A phenylalanine sits on a loop of our target, between a helix and a glycine-rich stretch, offering its ring to an approaching binder. The target is a predicted aromatic ring hydroxylating dioxygenase beta subunit from Stigmatella aurantiaca, and we begin with an 83-residue minibinder. Every structure and outcome here comes from computation, not measurement.

Target: MSVYESVANLVAEYALAYDERDWDALIECFTPDASLTLRVAGGDRVGPFRGHAEIMRLMRGSAAAQDDRRRHVCTNLMVSPTGSGMAAARSYLTLLSVRDRRLTVLSTGTYTDEVALTEGTWRLRTRHLELDLPADDRLPG

Starting binder: SEEEEEEEREEYFELISRAMYEILKFKYKGLVSKEDFDKIFEKAAEEVKEEIKKNPDANYFLLFIIKIKEAVKKLLKGEYLKR

Structure prediction before any mutation:
């Protein structure tokens, strides 16, 4: 399997795992020392959230606050090898939501990633999301 | 140690607080002034921090979302009633 194919699967696994709340699959997308950062609508950079514990607490917490059915649709993947077992990746996010039988586009964004081959599996070492609009915060009521 | 766990909880609270500020300030942009939003957020952050001390397993995201929504509703209702 090429580096491109492996990283494409990684990016897809991340999105599917989050949307399906498959936390065991999601944690495996990250190296143990991974970091995750976010910027919303050109505001201040948020993070880094470092390591499995901080990252997974963020993921579980955000998902638990969401009551819609989400689809992280990742496209336009570009992968550039940067060294032995290392690559840079860049992709677009289109974030869809279904609630009350309505489909909406919540936001779009760009992922900028460093990926590393770790114990035979490609994993995210760093992930930055440049999010164009805040994802809908969906409050009860 | 207990001191280390408290420091870790405080560090994480600050990370989430900054994330929630960036997300929610944009949501309410144009509905309330920046000055009013910042006051509402500061108060909500203190209340969430105190709630987490009583219930460390509470969802920080949900607490922020609920408290900010209710505070904005009160501000807009009070401003509407003044007219």
């Amino acid at each position: 399997m090429s580096v491109y194919e492996s990283v494409a699967n990684l990016v897809a696994e991340y999105a599917l795992a989050y949307d399906e709340r498959d936390w065991d699959a999601l944690i495996e997308c990250f190296t143990p020392d991974a970091s995750l950062t976010l910027r919303v609508a050109g505001g201040d950079r948020v993070g880094p959230f470092r390591g499995h514990a901080e990252i997974m607490r963020l993921m579980r917490g955000s998902a638990a606050a969401q009551d819609d059915r989400r689809r992280h649709v990742c496209t336009n993947l570009m992968v550039s090898p940067t060294g032995s077992g290392m690559a840079a990746a860049r992709s677009y996010l289109t974030l869809l939501s279904v609630r009350d039988r309505r489909l909406t586009v919540l936001s779009t964004g760009t992922y900028t990633d460093e990926v590393a081959l770790t114990e035979g599996t490609w994993r995210l070492r760093t992930r930055h999301l440049e999010l164009d609009l805040p994802a809908d915060d969906r409050l009860p009521g | 140690s207990e001191e280390e766990e408290e420091e870790e909880r405080e560090e994480y609270f600050e990370l989430i607080s900054r994330a929630m500020y960036e997300i929610l300030k944009f949501k309410y942009k144009g509905l309330v002034s920046k000055e009013d939003f910042d006051k509402i957020f500061e108060k909500a952050a203190e209340e969430v921090k105190e709630e987490i001390k009583k219930n460390p397993d509470a969802n920080y995201f949900l607490l922020f979302i609920i408290k900010i929504k209710e505070a904005v509703k009160k501000l807009l209702k009070g401003e509407y009633l003044k007219r």

The binder's first helix lies across that ring, the target's Phe49, while its third meets the target's helix around Leu58. All mutations are in the binder.

## Mutant 1

Would Arg18 to Lys, Leu24 to Phe and Ile65 to Arg beat the starting design?

Result: Most likely, yes, and this becomes the working design. Leu24 and Ile65 both lay against the target's Asp137. Phe24 makes no lasting contact, while Arg65 hydrogen-bonds to the backbone of the target's Ala65. Lys18, like its predecessor, only grazes target Val46. Removing greasy groups from a carboxylate may help, though no mutation is tested alone.

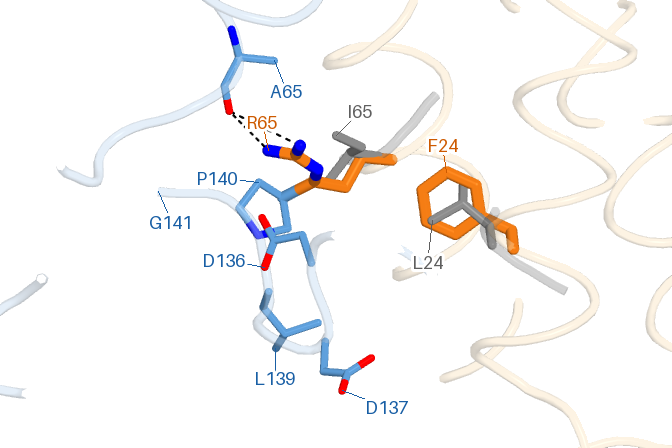
Ile65 to Arg and Leu24 to Phe near target Ala65 and Asp137, with old side chains gray, new ones orange and target residues blue. Each close-up shows one of several predicted models, with close polar atoms joined by dashes; the text counts only contacts that most of the models share.

## Mutant 2

What should we expect from Tyr12 to His, Lys27 to Arg, Phe61 to Tyr and Leu62 to Val?

Result: Binding is likely far weaker. In the working design, Tyr12 rests on the target's Phe49, Glu54 and Arg57, and Phe61 covers its helix from Leu58 to Ala65. A smaller or more polar ring might fit poorly, but the mutant cannot be placed reliably.

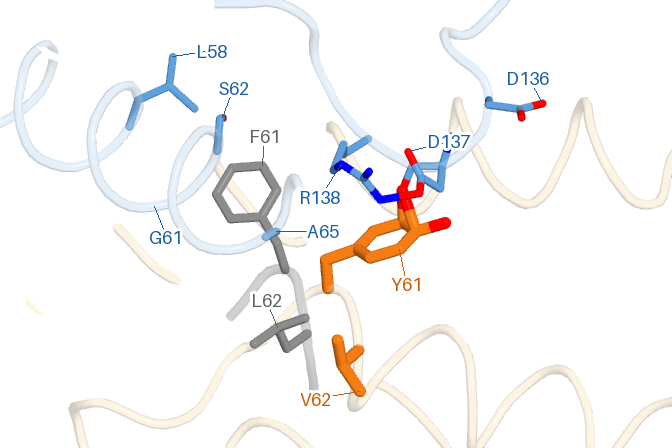
Phe61 to Tyr and Leu62 to Val near target Leu58, Gly61 and Ala65.

## Mutant 3

Which way would Tyr12 to Phe, Leu15 to Gln, Tyr28 to Glu and Tyr60 to His move binding?

Result: Sharply downward, by prediction, with no trustworthy arrangement. Position 12 loses its hydroxyl, Tyr60 no longer offers its phenol to target Arg57, and a polar amide replaces the leucine on target Gly47 and Phe49. Any of these could matter.

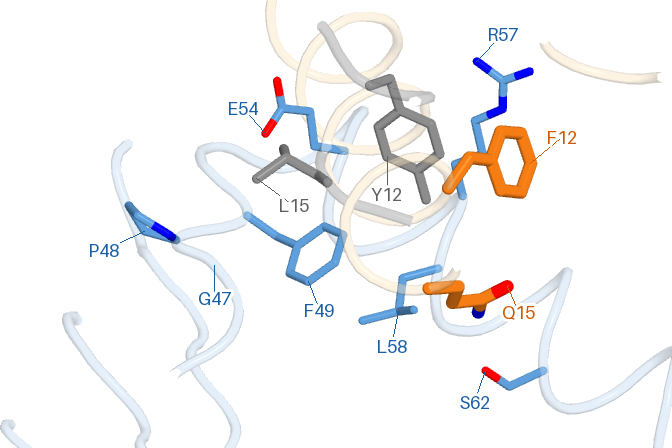
Tyr12 to Phe and Leu15 to Gln, overlaid on the earlier pose, near target Phe49 and Arg57.

## Mutant 4

Are Leu15 to Phe, Phe26 to Pro and Lys69 to Arg expected to raise affinity?

Result: No; a large decrease is expected, and the binder's position becomes uncertain. Phe26 lay against the target's Ala41, Leu133 and Pro134. Proline removes that ring and may also disrupt the helix, since it lacks a backbone NH.

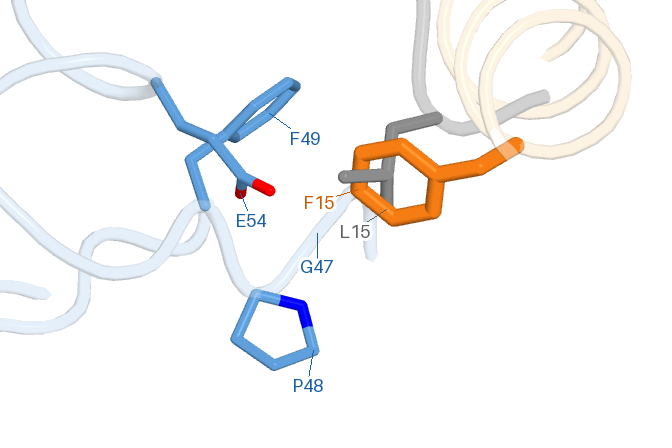
Leu15 to Phe near target Gly47 and Phe49.

## Mutant 5

Does predicted binding survive Tyr12 to Leu, Lys18 to Arg, Arg65 to Ile and Lys69 to Tyr?

Result: No, it weakens greatly. Two mutations restore starting residues, and isoleucine cannot supply Arg65's hydrogen bond. The ring at position 12 also goes. Without a dependable model, we cannot apportion blame.

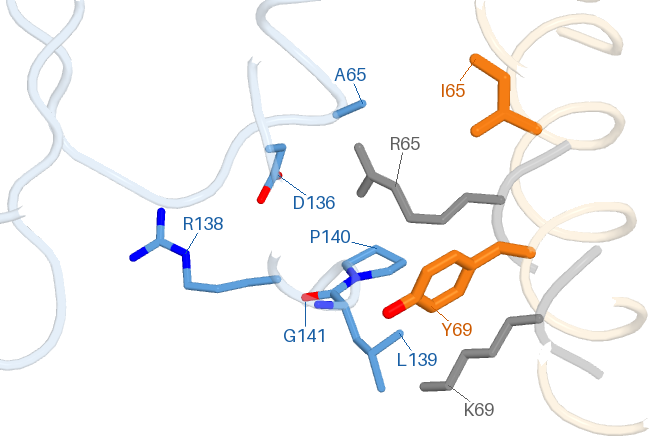
Arg65 to Ile and Lys69 to Tyr, overlaid on the earlier pose, near target Ala65 and Leu139.

## Mutant 6

Would Leu15 to Met alone outdo the working design?

Result: Probably not; it is predicted to fall short. Leucine touches both Gly47 and Phe49 of the target, whereas methionine keeps only Phe49. The binder's Lys27 regains a salt bridge to target Asp137, lost in the first mutant, without making up the difference. Branched leucine seems to fill this spot better than a flexible chain.

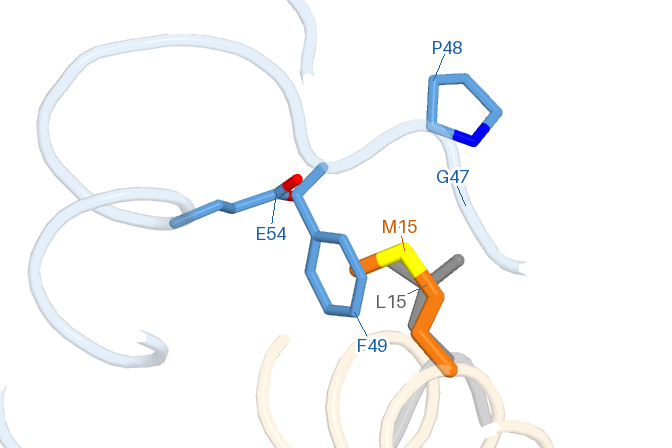
Leu15 to Met near target Gly47 and Phe49.

## Mutant 7

What is the forecast for Glu22 to Ile, Arg65 to Asn and Lys69 to Val?

Result: Binding is likely much impaired. Glu22 hydrogen-bonds to the backbone of target Asp44 and touches Gly43 and Val46. Isoleucine removes the clash of negative charges but only rests on Asp44. Asn65 trades the bond to target Ala65 for one to Asp137, which Val69 brushes. The lost backbone bonds may outweigh the new contacts.

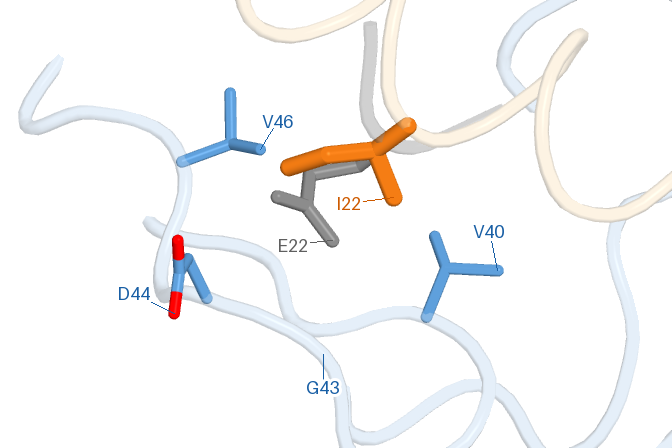
Glu22 to Ile near target Gly43, Asp44 and Val46.

## Mutant 8

Where would Phe26 to Leu, Lys27 to Arg and Tyr60 to Arg take binding?

Result: Far downward, in the prediction. Leucine offers less surface to target Leu133 and Pro134, and Arg60 brings positive charge where tyrosine bonded to target Arg57. These remain guesses, as no convincing complex emerges.

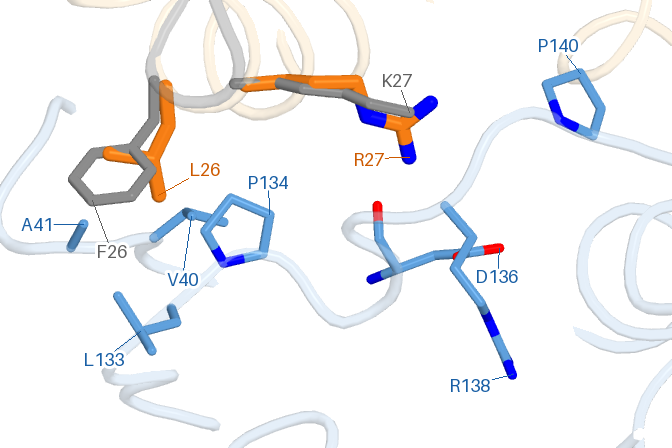
Lys27 to Arg and Phe26 to Leu, overlaid on the earlier pose, near target Pro134 and Arg138.

## Mutant 9

Should Phe26 to Lys, Pro56 to Gln, Phe61 to Met and Leu62 to Phe increase affinity?

Result: No; a steep drop is expected, with no settled placement. Both interface phenylalanines go, one giving way to a charge at a nonpolar patch. A bulkier residue also replaces Leu62, which touched target Ala65.

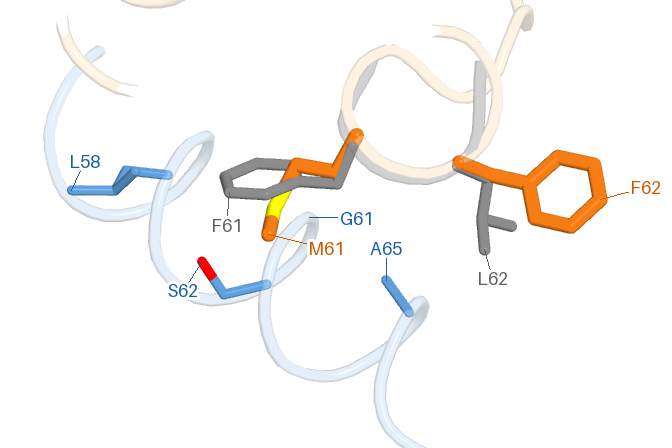
Phe61 to Met and Leu62 to Phe, overlaid on the earlier pose, near target Gly61 and Ala65.

## Mutant 10

Does modelled binding withstand Leu15 to Trp, Tyr60 to Met, Arg65 to Lys and Lys69 to Tyr?

Result: No, it falls a long way. Tryptophan may be too large for leucine's place on target Gly47 and Phe49, and methionine cannot reproduce Tyr60's hydrogen bond. The structure is too uncertain to check either idea.

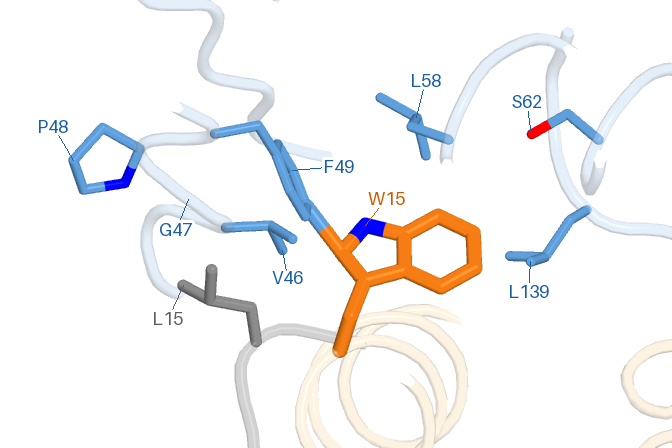
Leu15 to Trp near target Gly47 and Phe49.

## Mutant 11

If built, would Ile16 to Met, Ala19 to Arg, Glu22 to Asp and Phe61 to His bind better?

Result: Probably not; predicted binding falls far short, and no clear docking is found. Ile16 lay on target Phe49. Aspartate may be too short for Glu22's backbone bond, and arginine puts a charge beside nonpolar target Val46.

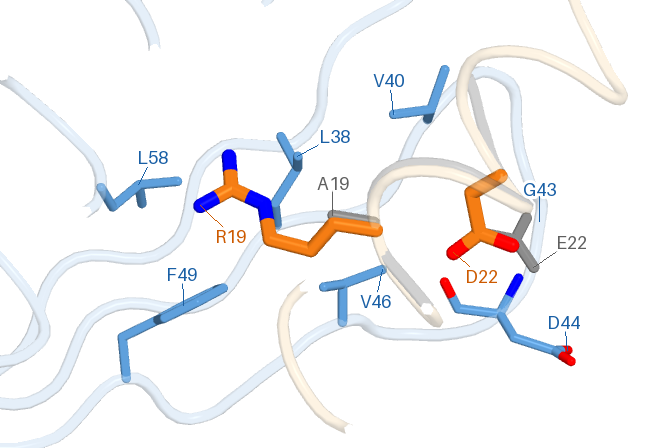
Glu22 to Asp and Ala19 to Arg, overlaid on the earlier pose, near target Asp44 and Val46.

## Mutant 12

What should we expect from Ala19 to Leu alone?

Result: Binding is likely improved, and this becomes the working design. Alanine hardly reaches the target's Val46, while leucine sits against it. The longer hydrocarbon presumably fills a gap and shields nonpolar surface from water.

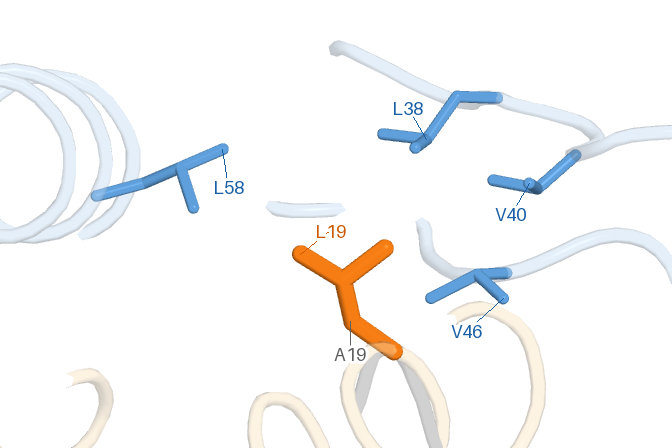
Ala19 to Leu near target Leu38, Val40 and Val46.

## Mutant 13

Which way would Arg9 to Asp, Glu11 to Lys, Phe26 to Tyr and Lys29 to Arg shift binding?

Result: Upward, by prediction, so we carry all four forward. Positions 9 and 11, previously unengaged, now form salt bridges: Asp9 with target Arg57, and Lys11 with target Glu54. Tyr26 keeps phenylalanine's contacts, and Arg29 stays clear. The binder's Tyr12 shifts its packing from target Phe49 to Leu58, and Lys18 pairs with target Asp44. Matching charges plausibly explains the gain, though no mutation is isolated.

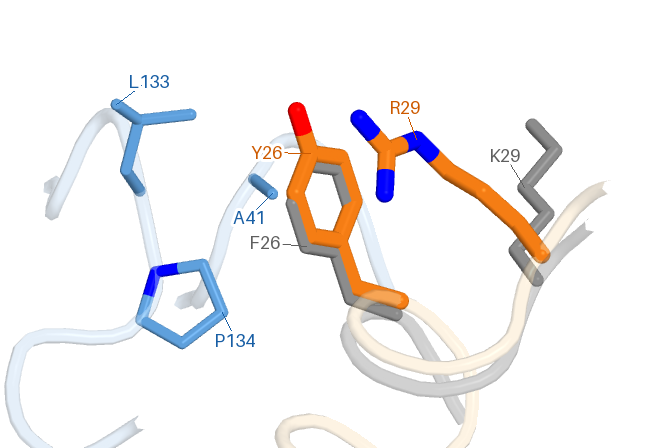
Phe26 to Tyr and Lys29 to Arg, with target Ala41, Leu133 and Pro134.

## Mutant 14

Are Ser17 to Ala, Ile68 to Thr and Leu75 to Phe expected to raise affinity?

Result: No; little change is expected. None of these positions holds a contact with the target before or after, and we keep the working design.

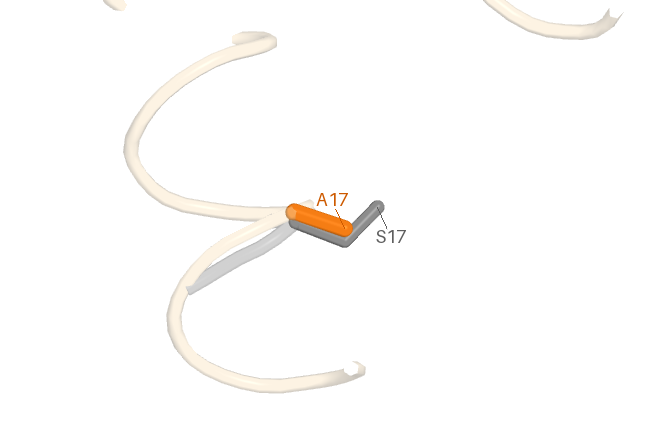
Ser17 to Ala, with no target residue close enough to draw.

## Mutant 15

Does predicted binding survive Tyr28 to Met?

Result: Yes, essentially intact. Neither side chain engages the target steadily, so the ring seems dispensable. With nothing gained, tyrosine stays.

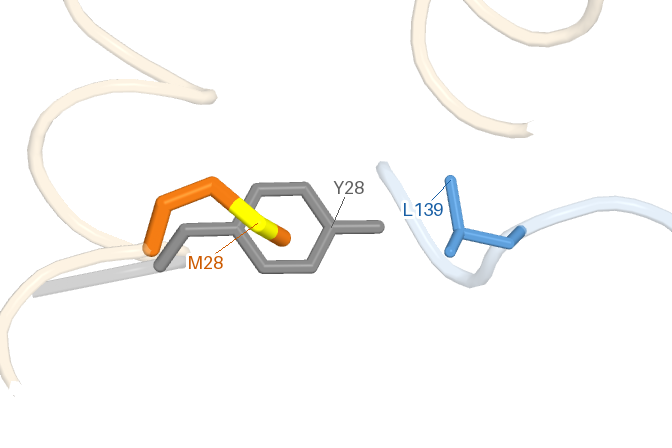
Tyr28 to Met near target Leu139.

## Mutant 16

Would Ile66 to Gly, Lys67 to Arg and Leu75 to Phe beat the working design?

Result: Probably not; they are predicted to be about even, and the mutations are dropped. Old and new residues all stay off the target. The binder's Arg65 settles against target Asp137, without evident benefit.

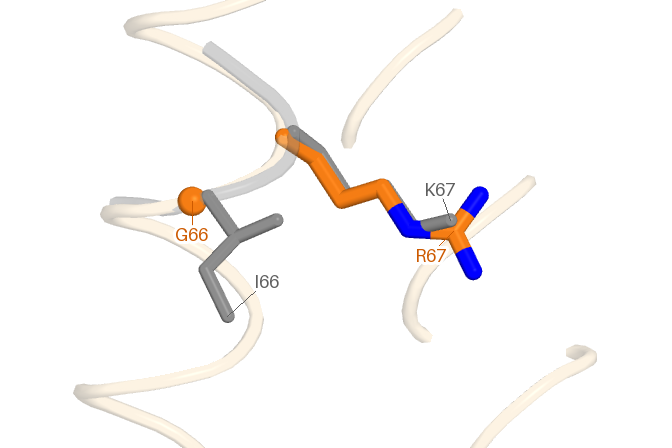
Ile66 to Gly and Lys67 to Arg, with no target residue close enough to draw.

## What the target wants

The best design is mutant 13, which includes the mutations of mutants 1 and 12. It is predicted to bind far better than the start, with a confidently modelled interface.

Final binder: SEEEEEEEDEKYFELISKLMYEIFKYKYRGLVSKEDFDKIFEKAAEEVKEEIKKNPDANYFLLFRIKIKEAVKKLLKGEYLKR

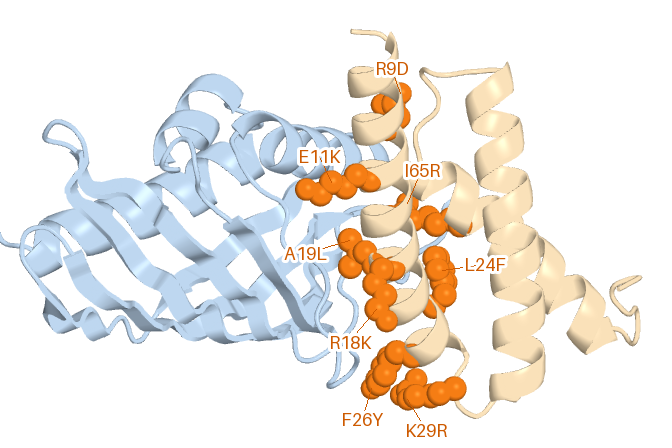
The final complex, with target pale blue, binder pale orange and changed side chains as orange spheres.

The predictions favor aliphatic side chains at the centre: binder Leu15 and Ile16 on target Phe49, and Leu19 on target Val46 and Leu38. Only positions 15 and 19 have single mutations behind them here. Rings flank this centre, with Tyr12 and Phe61 on the target's helix and Tyr26 on its Leu133 and Pro134.

At the edges, the predictions favor complementary charges: Asp9, Lys11, Lys18 and Arg65 face the target's Arg57, Glu54, Asp44 and Asp136, respectively. Glu22 and Arg65 also reach the target's backbone.

They discourage methionine at 15 and, less certainly because mutations came in groups, giving up those rings or backbone hydrogen bonds. Mutations confined to positions away from the target offer little predicted gain.